# Mutating a nanobody against ribosomal protein eL18

The target was large ribosomal subunit protein eL18 from Archaeoglobus fulgidus.

Target sequence: MRKSNPNLVTLIDVLLSESAKNEAPVWKEVAERLAKPRRLQAEVNVSKIEKYAKPNEYVVVPGKVLGSGSITKPVKVAALSFSEKAASKIREAGGVCMKIEELLKENPKGSGVRLMV

Starting nanobody, numbered sequentially: DVQLVESGGGLVQPGGSLRLSCAASGFTFSNALMGWFRQAPGKEREFIGAIGRLGGYTYYAVSEKGRFTISRDNSKNTLYLQMNSLRPEDTAVYYCAARVIEQYSPDRVTIKSYWGQGTLVTVSS

In silico complex, binder last:
Amino acid sequence: MRKSNPNLVTLIDVLLSESAKNEAPVWKEVAERLAKPRRLQAEVNVSKIEKYAKPNEYVVVPGKVLGSGSITKPVKVAALSFSEKAASKIREAGGVCMKIEELLKENPKGSGVRLMV
Amino acid sequence: DVQLVESGGGLVQPGGSLRLSCAASGFTFSNALMGWFRQAPGKEREFIGAIGRLGGYTYYAVSEKGRFTISRDNSKNTLYLQMNSLRPEDTAVYYCAARVIEQYSPDRVTIKSYWGQGTLVTVSS
Repeated sequence: MRKSNPNLVTLIDVLLSESAKNEAPVWKEVAERLAKPRRLQAEVNVSKIEKYAKPNEYVVVPGKVLGSGSITKPVKVAALSFSEKAASKIREAGGVCMKIEELLKENPKGSGVRLMV
Repeated sequence: DVQLVESGGGLVQPGGSLRLSCAASGFTFSNALMGWFRQAPGKEREFIGAIGRLGGYTYYAVSEKGRFTISRDNSKNTLYLQMNSLRPEDTAVYYCAARVIEQYSPDRVTIKSYWGQGTLVTVSS
């Protein structure tokens, strides 16, 4: 990564603080993956979410969610960003698209959150 | 070598105030999330709070909110803990901690934790 994004730097610090406060290893791992150069951050297609996530499960992607494949399960997905196609497919299946900091606020302990890369 | 050295501990009466300092060296201080923990006799180490690298984002354990204030001075490589309205149950060894992002290669990033030796705070009549 050639230069730091101030919003990403703040998100990483927030995740590390919450993981320390709540003894939540998932948020530390998300922070580590987000600290990598952008080209090495996660890119996850909706097809992978369909294959591995359970209905109504929380999934966190430390990167971008892409729209290849299909999804029929209502999955609650947090990510840095979603392609327009991915967001549409997730919402059509009855799922939710959210920012990582929104999921963190909702579930600071990270209980039941599946990390997907 | 990474060093975190706490100071400012001591004996204080209930209701009193104390300011702890943590001098840091051996790493780029502005690249570290800094935090405070404490350990009372016979208990597990307890998180007090943390402050982000940019200084504008602080987290506190709910039980300590309102009495303790964490701050940092990146120009002095120093972390602070201001403790007010102290109670006997605040008696503990207080530890400075750092989480430092270390990059060994473009695809190998890790976050390492470092700890100070601790400073004793005793709240008693």

All structures and binding effects here were computed rather than measured, and may be mistaken.

1. G52H+P106F+V109H was predicted to impair binding relative to the starting design, the first baseline. The binder's Val109 in CDR3 had rested against target Ala35 and Lys36, while its Gly52 and Pro106 only grazed the surface. All three side chains grew, so crowding was plausible, but the mutant could not be placed reliably enough to tell.

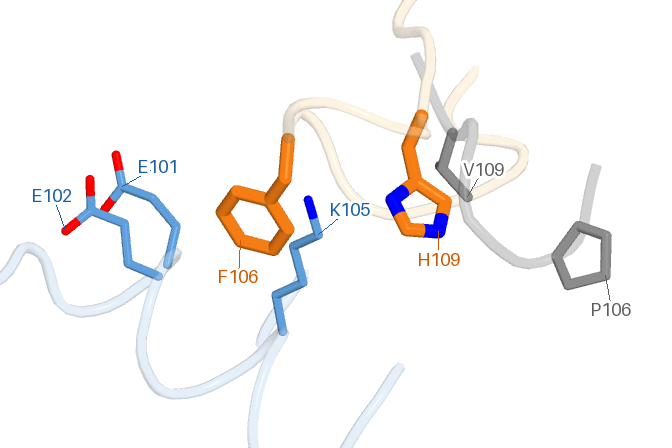
P106F+V109H near target Glu101, Glu102 and Lys105, with the old binder overlaid on the new pose, old side chains gray, new ones orange and target residues blue. Here and below, any dashes link polar atoms that lie close in one sampled model; the text counts only contacts that most of the models share.

2. G52R+I101W+P106Y was predicted to diminish binding. The binder's Gly52 had lightly touched target Asp13, and its Ile101 had brushed target Ile12 and Ala35. Light contact need not mean room for a large residue, although no dependable pose showed whether these fitted.

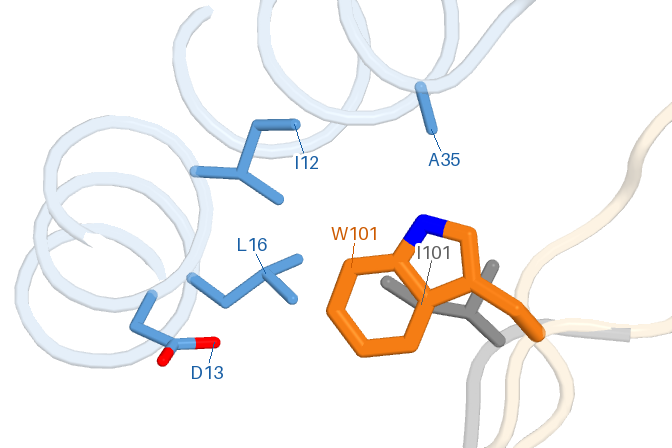
I101W beside target Ile12, Asp13, Leu16 and Ala35.

3. With R53K+V109D+T110R, predicted binding was impaired. The binder's Arg53 in CDR2 had formed a salt bridge with target Asp13 and a hydrogen bond to the backbone of target Val9. Lysine keeps the charge but lacks arginine's spread of hydrogen-bond donors, and V109D put a charge at a packing site. Either could have mattered, but the new contacts were uncertain.

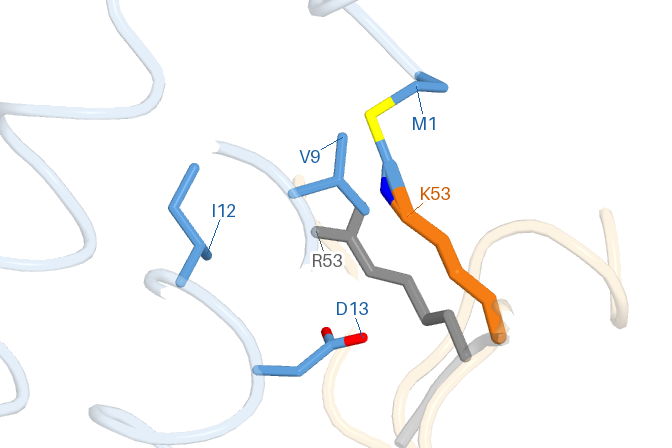
R53K with target Met1, Val9, Ile12 and Asp13.

4. R53N+Y59G+D107F also diminished predicted binding. It removed the charge that paired with target Asp13 and the ring that lay against target Ser17 and Glu18. Both losses were plausible causes, though the mutant's position was unresolved.

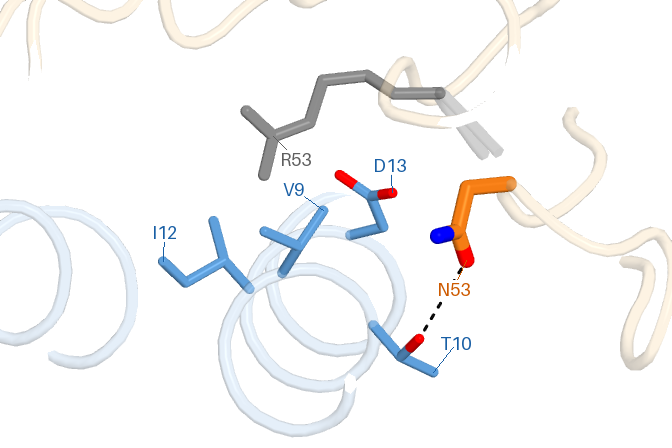
R53N near target Val9, Thr10, Ile12 and Asp13.

5. The pair R53N+R99Y was predicted to impair binding. The binder's Arg99 in CDR3 had hydrogen-bonded to target Ser19 and the backbone of target Leu16. With both arginines replaced and no trustworthy pose, their effects could not be separated.

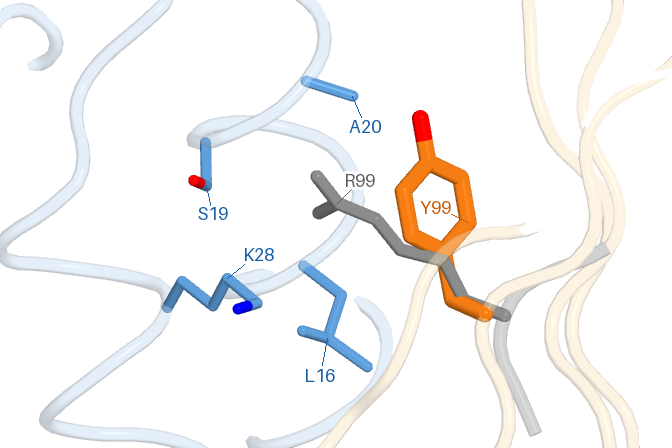
R99Y beside target Leu16, Ser19, Ala20 and Lys28.

6. For G52N+R53H+I111W, the prediction was diminished binding. The binder's Ile111 had nestled against target Leu16, Ala31 and Glu32. Tryptophan may have been too large there, and the mostly neutral histidine was probably a poor partner for target Asp13. The modelled complex was too uncertain to confirm either idea.

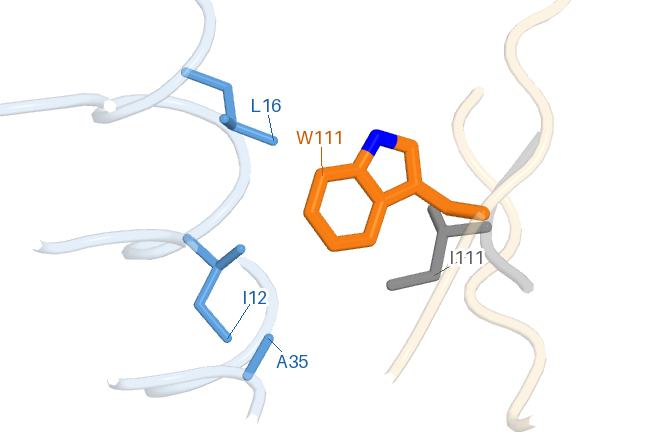
I111W near target Ile12, Leu16 and Ala35, with the old binder overlaid on the new pose.

7. L54Q+P106D+I111Y left predicted binding about unchanged, and the baseline stayed. The mutations replaced the leucine touching target Val9 and the isoleucine touching target Leu16. Without a reliable pose, the contacts did not explain this tolerance.

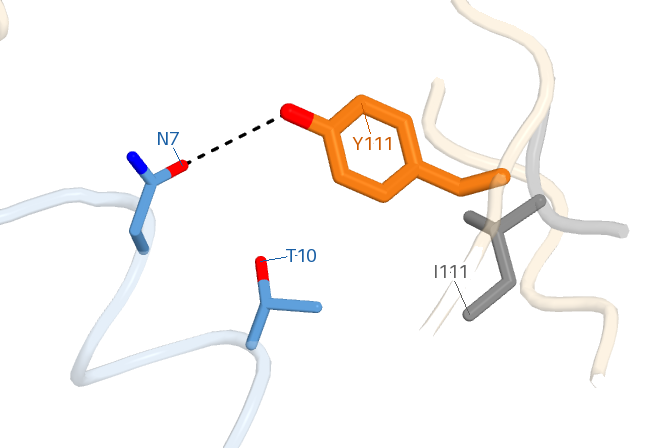
I111Y near target Asn7 and Thr10, with the old binder overlaid on the new pose.

8. Y57T+D107Y+V109I made little difference to predicted binding and was not kept. The binder's Tyr57 had leaned on target Val14, and its Asp107 had skimmed target Lys36 and Leu40. The new arrangement was unclear, and the mutations might have been individually neutral or have offset one another.

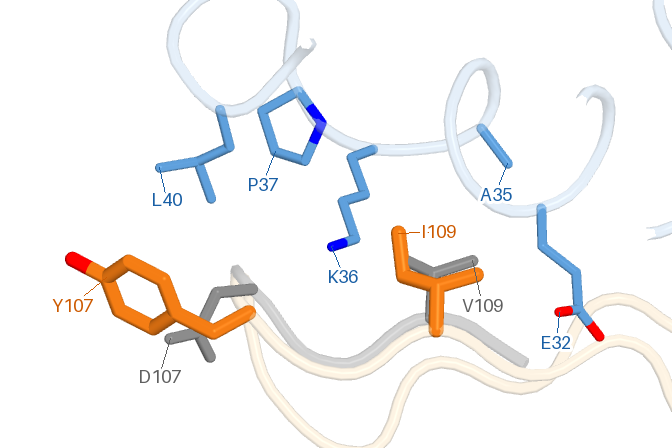
D107Y+V109I with target Glu32, Ala35, Lys36, Pro37 and Leu40.

9. R53K+Y57W+Q103A was predicted to impair binding. Every mutant lacking the binder's Arg53 had now fared worse, suggesting that its hold on target Asp13 mattered. It was never mutated alone, however, and this mutant also lacked a convincing pose.

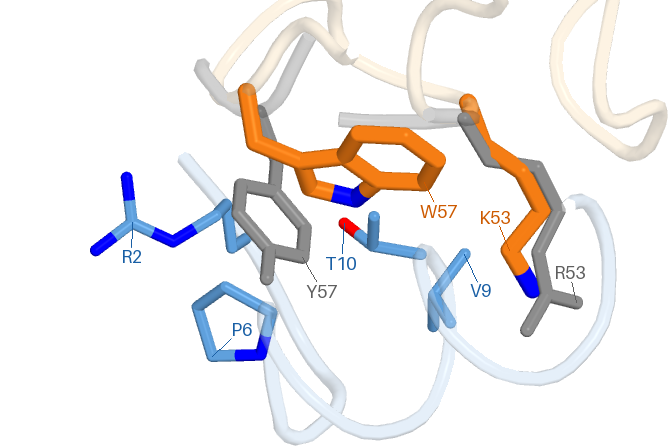
R53K+Y57W near target Arg2, Pro6, Val9 and Thr10, with the old binder overlaid on the new pose.

10. L54G+R99Y was predicted to boost binding greatly and became the baseline. The binder's Tyr99 packed against target Ala20 in place of arginine's hydrogen bonds, while its Gly54 gave up leucine's contact with target Val9. Alanine's small methyl group may offer a ring a good nonpolar resting place. Elsewhere, binder Tyr57 reached target Asp13 and binder Thr110 hydrogen-bonded to target Glu32, while binder Leu33 and Arg53 lost their packing against target Leu16 and Asp13, respectively. Mutant 5 had also carried R99Y, so the difference lay in keeping Arg53, introducing Gly54, or both.

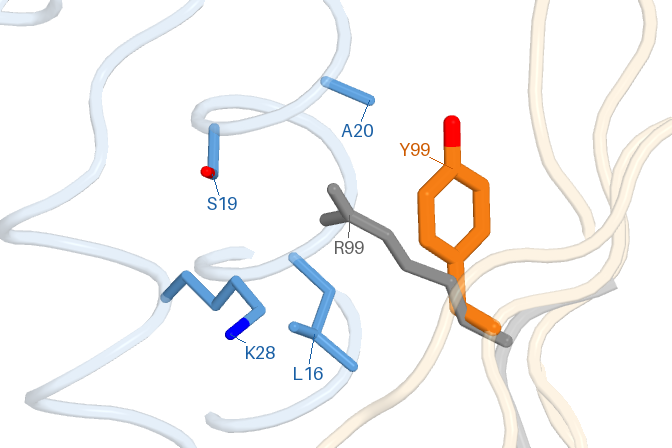
R99Y with target Leu16, Ser19, Ala20 and Lys28.

11. Y99K+R108H+V109I sharply diminished predicted binding. A flexible, charged lysine replaced the ring on target Ala20, whereas the binder's Arg108 had no stable contact to lose. Losing the ring was a likely cause, but the pose was uncertain, and extra bulk beside target Ala35 and Lys36 could have contributed.

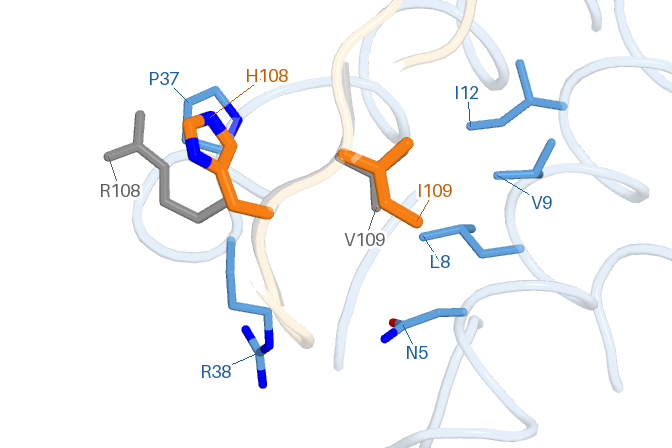
R108H+V109I near target Asn5, Leu8, Val9, Ile12, Pro37 and Arg38, with the old binder overlaid on the new pose.

12. Y99F+D107Y+S113D was predicted to improve binding and was carried forward. The binder's Phe99 still met target Ala20, so that contact needed no hydroxyl. Its Tyr107 lay against target Leu40, where the earlier aspartate had offered a backbone hydrogen bond to target Lys36. Its Asp113 formed a salt bridge with target Lys28, where serine had made no lasting contact. Either addition could explain the gain, as could new packing of binder Leu33, Pro106 and Ile111 against target Leu16, Pro37 and Lys28, respectively. The hydrogen bond from binder Thr110 was lost.

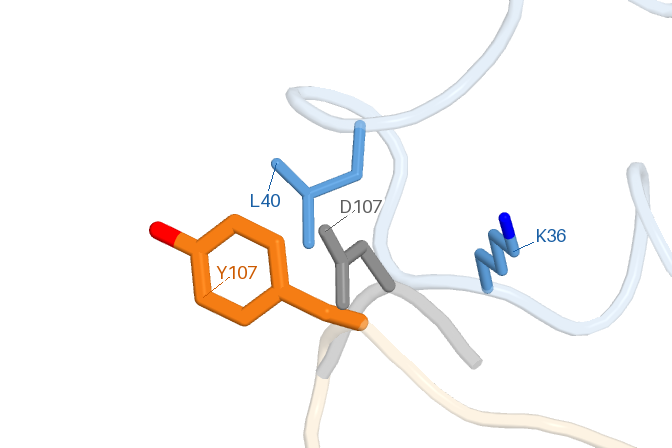
D107Y beside target Lys36 and Leu40.

13. Y57T+F99Y+I111V boosted predicted binding and became the next baseline. The binder's Val111 lost isoleucine's contact with target Ala31 but stayed against target Leu16, Lys28 and Glu32, keeping the backbone hydrogen bonds to the latter two. Its Tyr99 remained on target Ala20, and its Thr57 relinquished target Asp13 and Val14. Binder Arg53 regained packing and a backbone hydrogen bond with target Asp13, and binder Leu33 reached target Ser17, while binder Tyr59 let go of target Glu18 and Lys21. The smaller side chains may have let their neighbors settle more favorably.

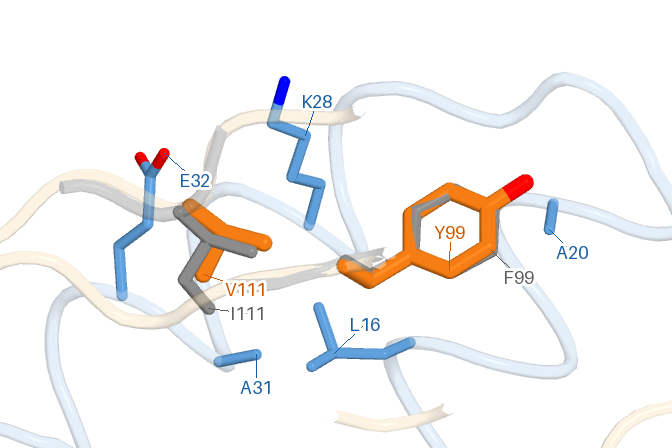
F99Y+I111V with target Leu16, Ala20, Lys28, Ala31 and Glu32.

14. N31E+V109I+V111F was predicted to impair binding severely. The binder's Glu31 gained a salt bridge with target Arg2, its Ile109 kept valine's partners, and its Phe111 additionally reached target Met1, Ile12, Ala31 and Ala35. However, binder Leu33, Arg53 and Tyr99 lost their packing against target Ser17, Asp13 and Ala20, respectively. The large ring may have levered the binder away from contacts worth more than those it added.

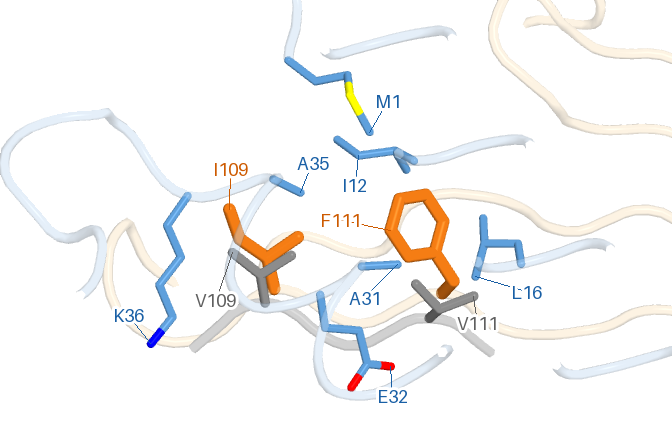
V109I+V111F among target Met1, Ile12, Leu16, Ala31, Glu32, Ala35 and Lys36.

15. With Q103R+S105D+V111I, predicted binding diminished. The binder's Arg103 merely brushed target Ala35, much as glutamine had brushed target Pro37, and position 105 still made no steady contact. Its Ile111 recovered target Ala31 but stopped packing against target Lys28. Binder Tyr99 again left target Ala20, and binder Tyr107 lost its backbone hydrogen bond to target Lys36. This was consistent with a preference for valine at 111, though no mutant isolated it.

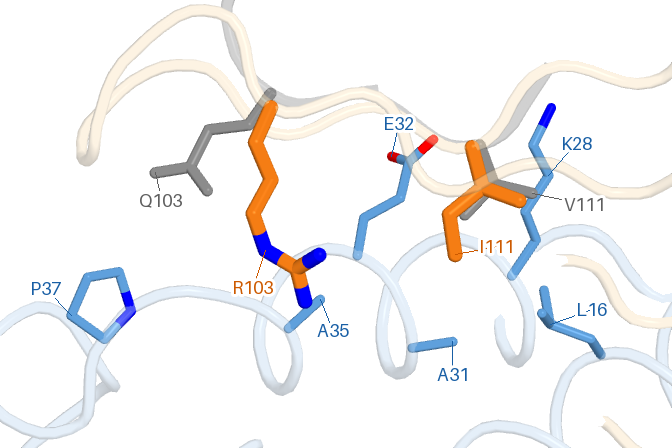
Q103R+V111I with target Leu16, Lys28, Ala31, Glu32, Ala35 and Pro37.

The best design was mutant 13, carrying L54G+Y57T+R99Y+D107Y+I111V+S113D. It was predicted to bind far better than the start, with moderate confidence in the modelled interface.

Final sequence: DVQLVESGGGLVQPGGSLRLSCAASGFTFSNALMGWFRQAPGKEREFIGAIGRGGGTTYYAVSEKGRFTISRDNSKNTLYLQMNSLRPEDTAVYYCAAYVIEQYSPYRVTVKDYWGQGTLVTVSS

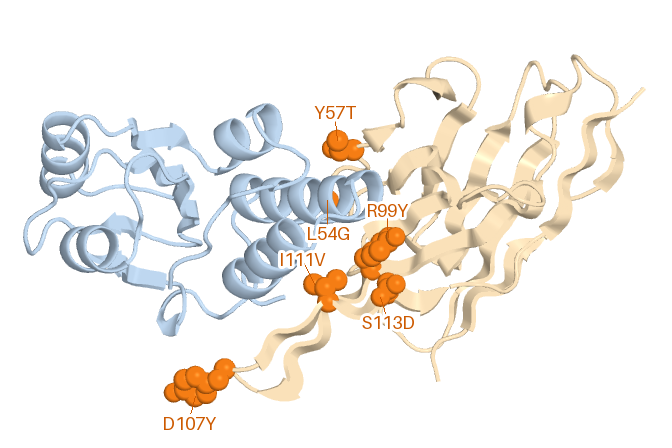
The final complex, with the target pale blue, the binder pale orange and side chains that differ from the start as orange spheres.

The predictions favored a binder with arginine at 53 to pair with target Asp13, an aromatic ring at 99 over target Ala20, and a compact valine at 111 against target Leu16, Lys28 and Glu32. Tyrosine at 107 on target Leu40 and aspartate at 113 near target Lys28 were favored as part of one set. The binder's Leu33, Phe37, Phe47 and Tyr59 supplied nonpolar and aromatic packing along the target helix from Asp13 to Lys21, and its Val109 covered target Ala35 and Lys36. The predictions disfavored combinations that replaced binder Arg53, enlarged Gly52, or put lysine at 99 or phenylalanine or tryptophan at 111. Because mutations always came in groups, each of these preferences remained an inference.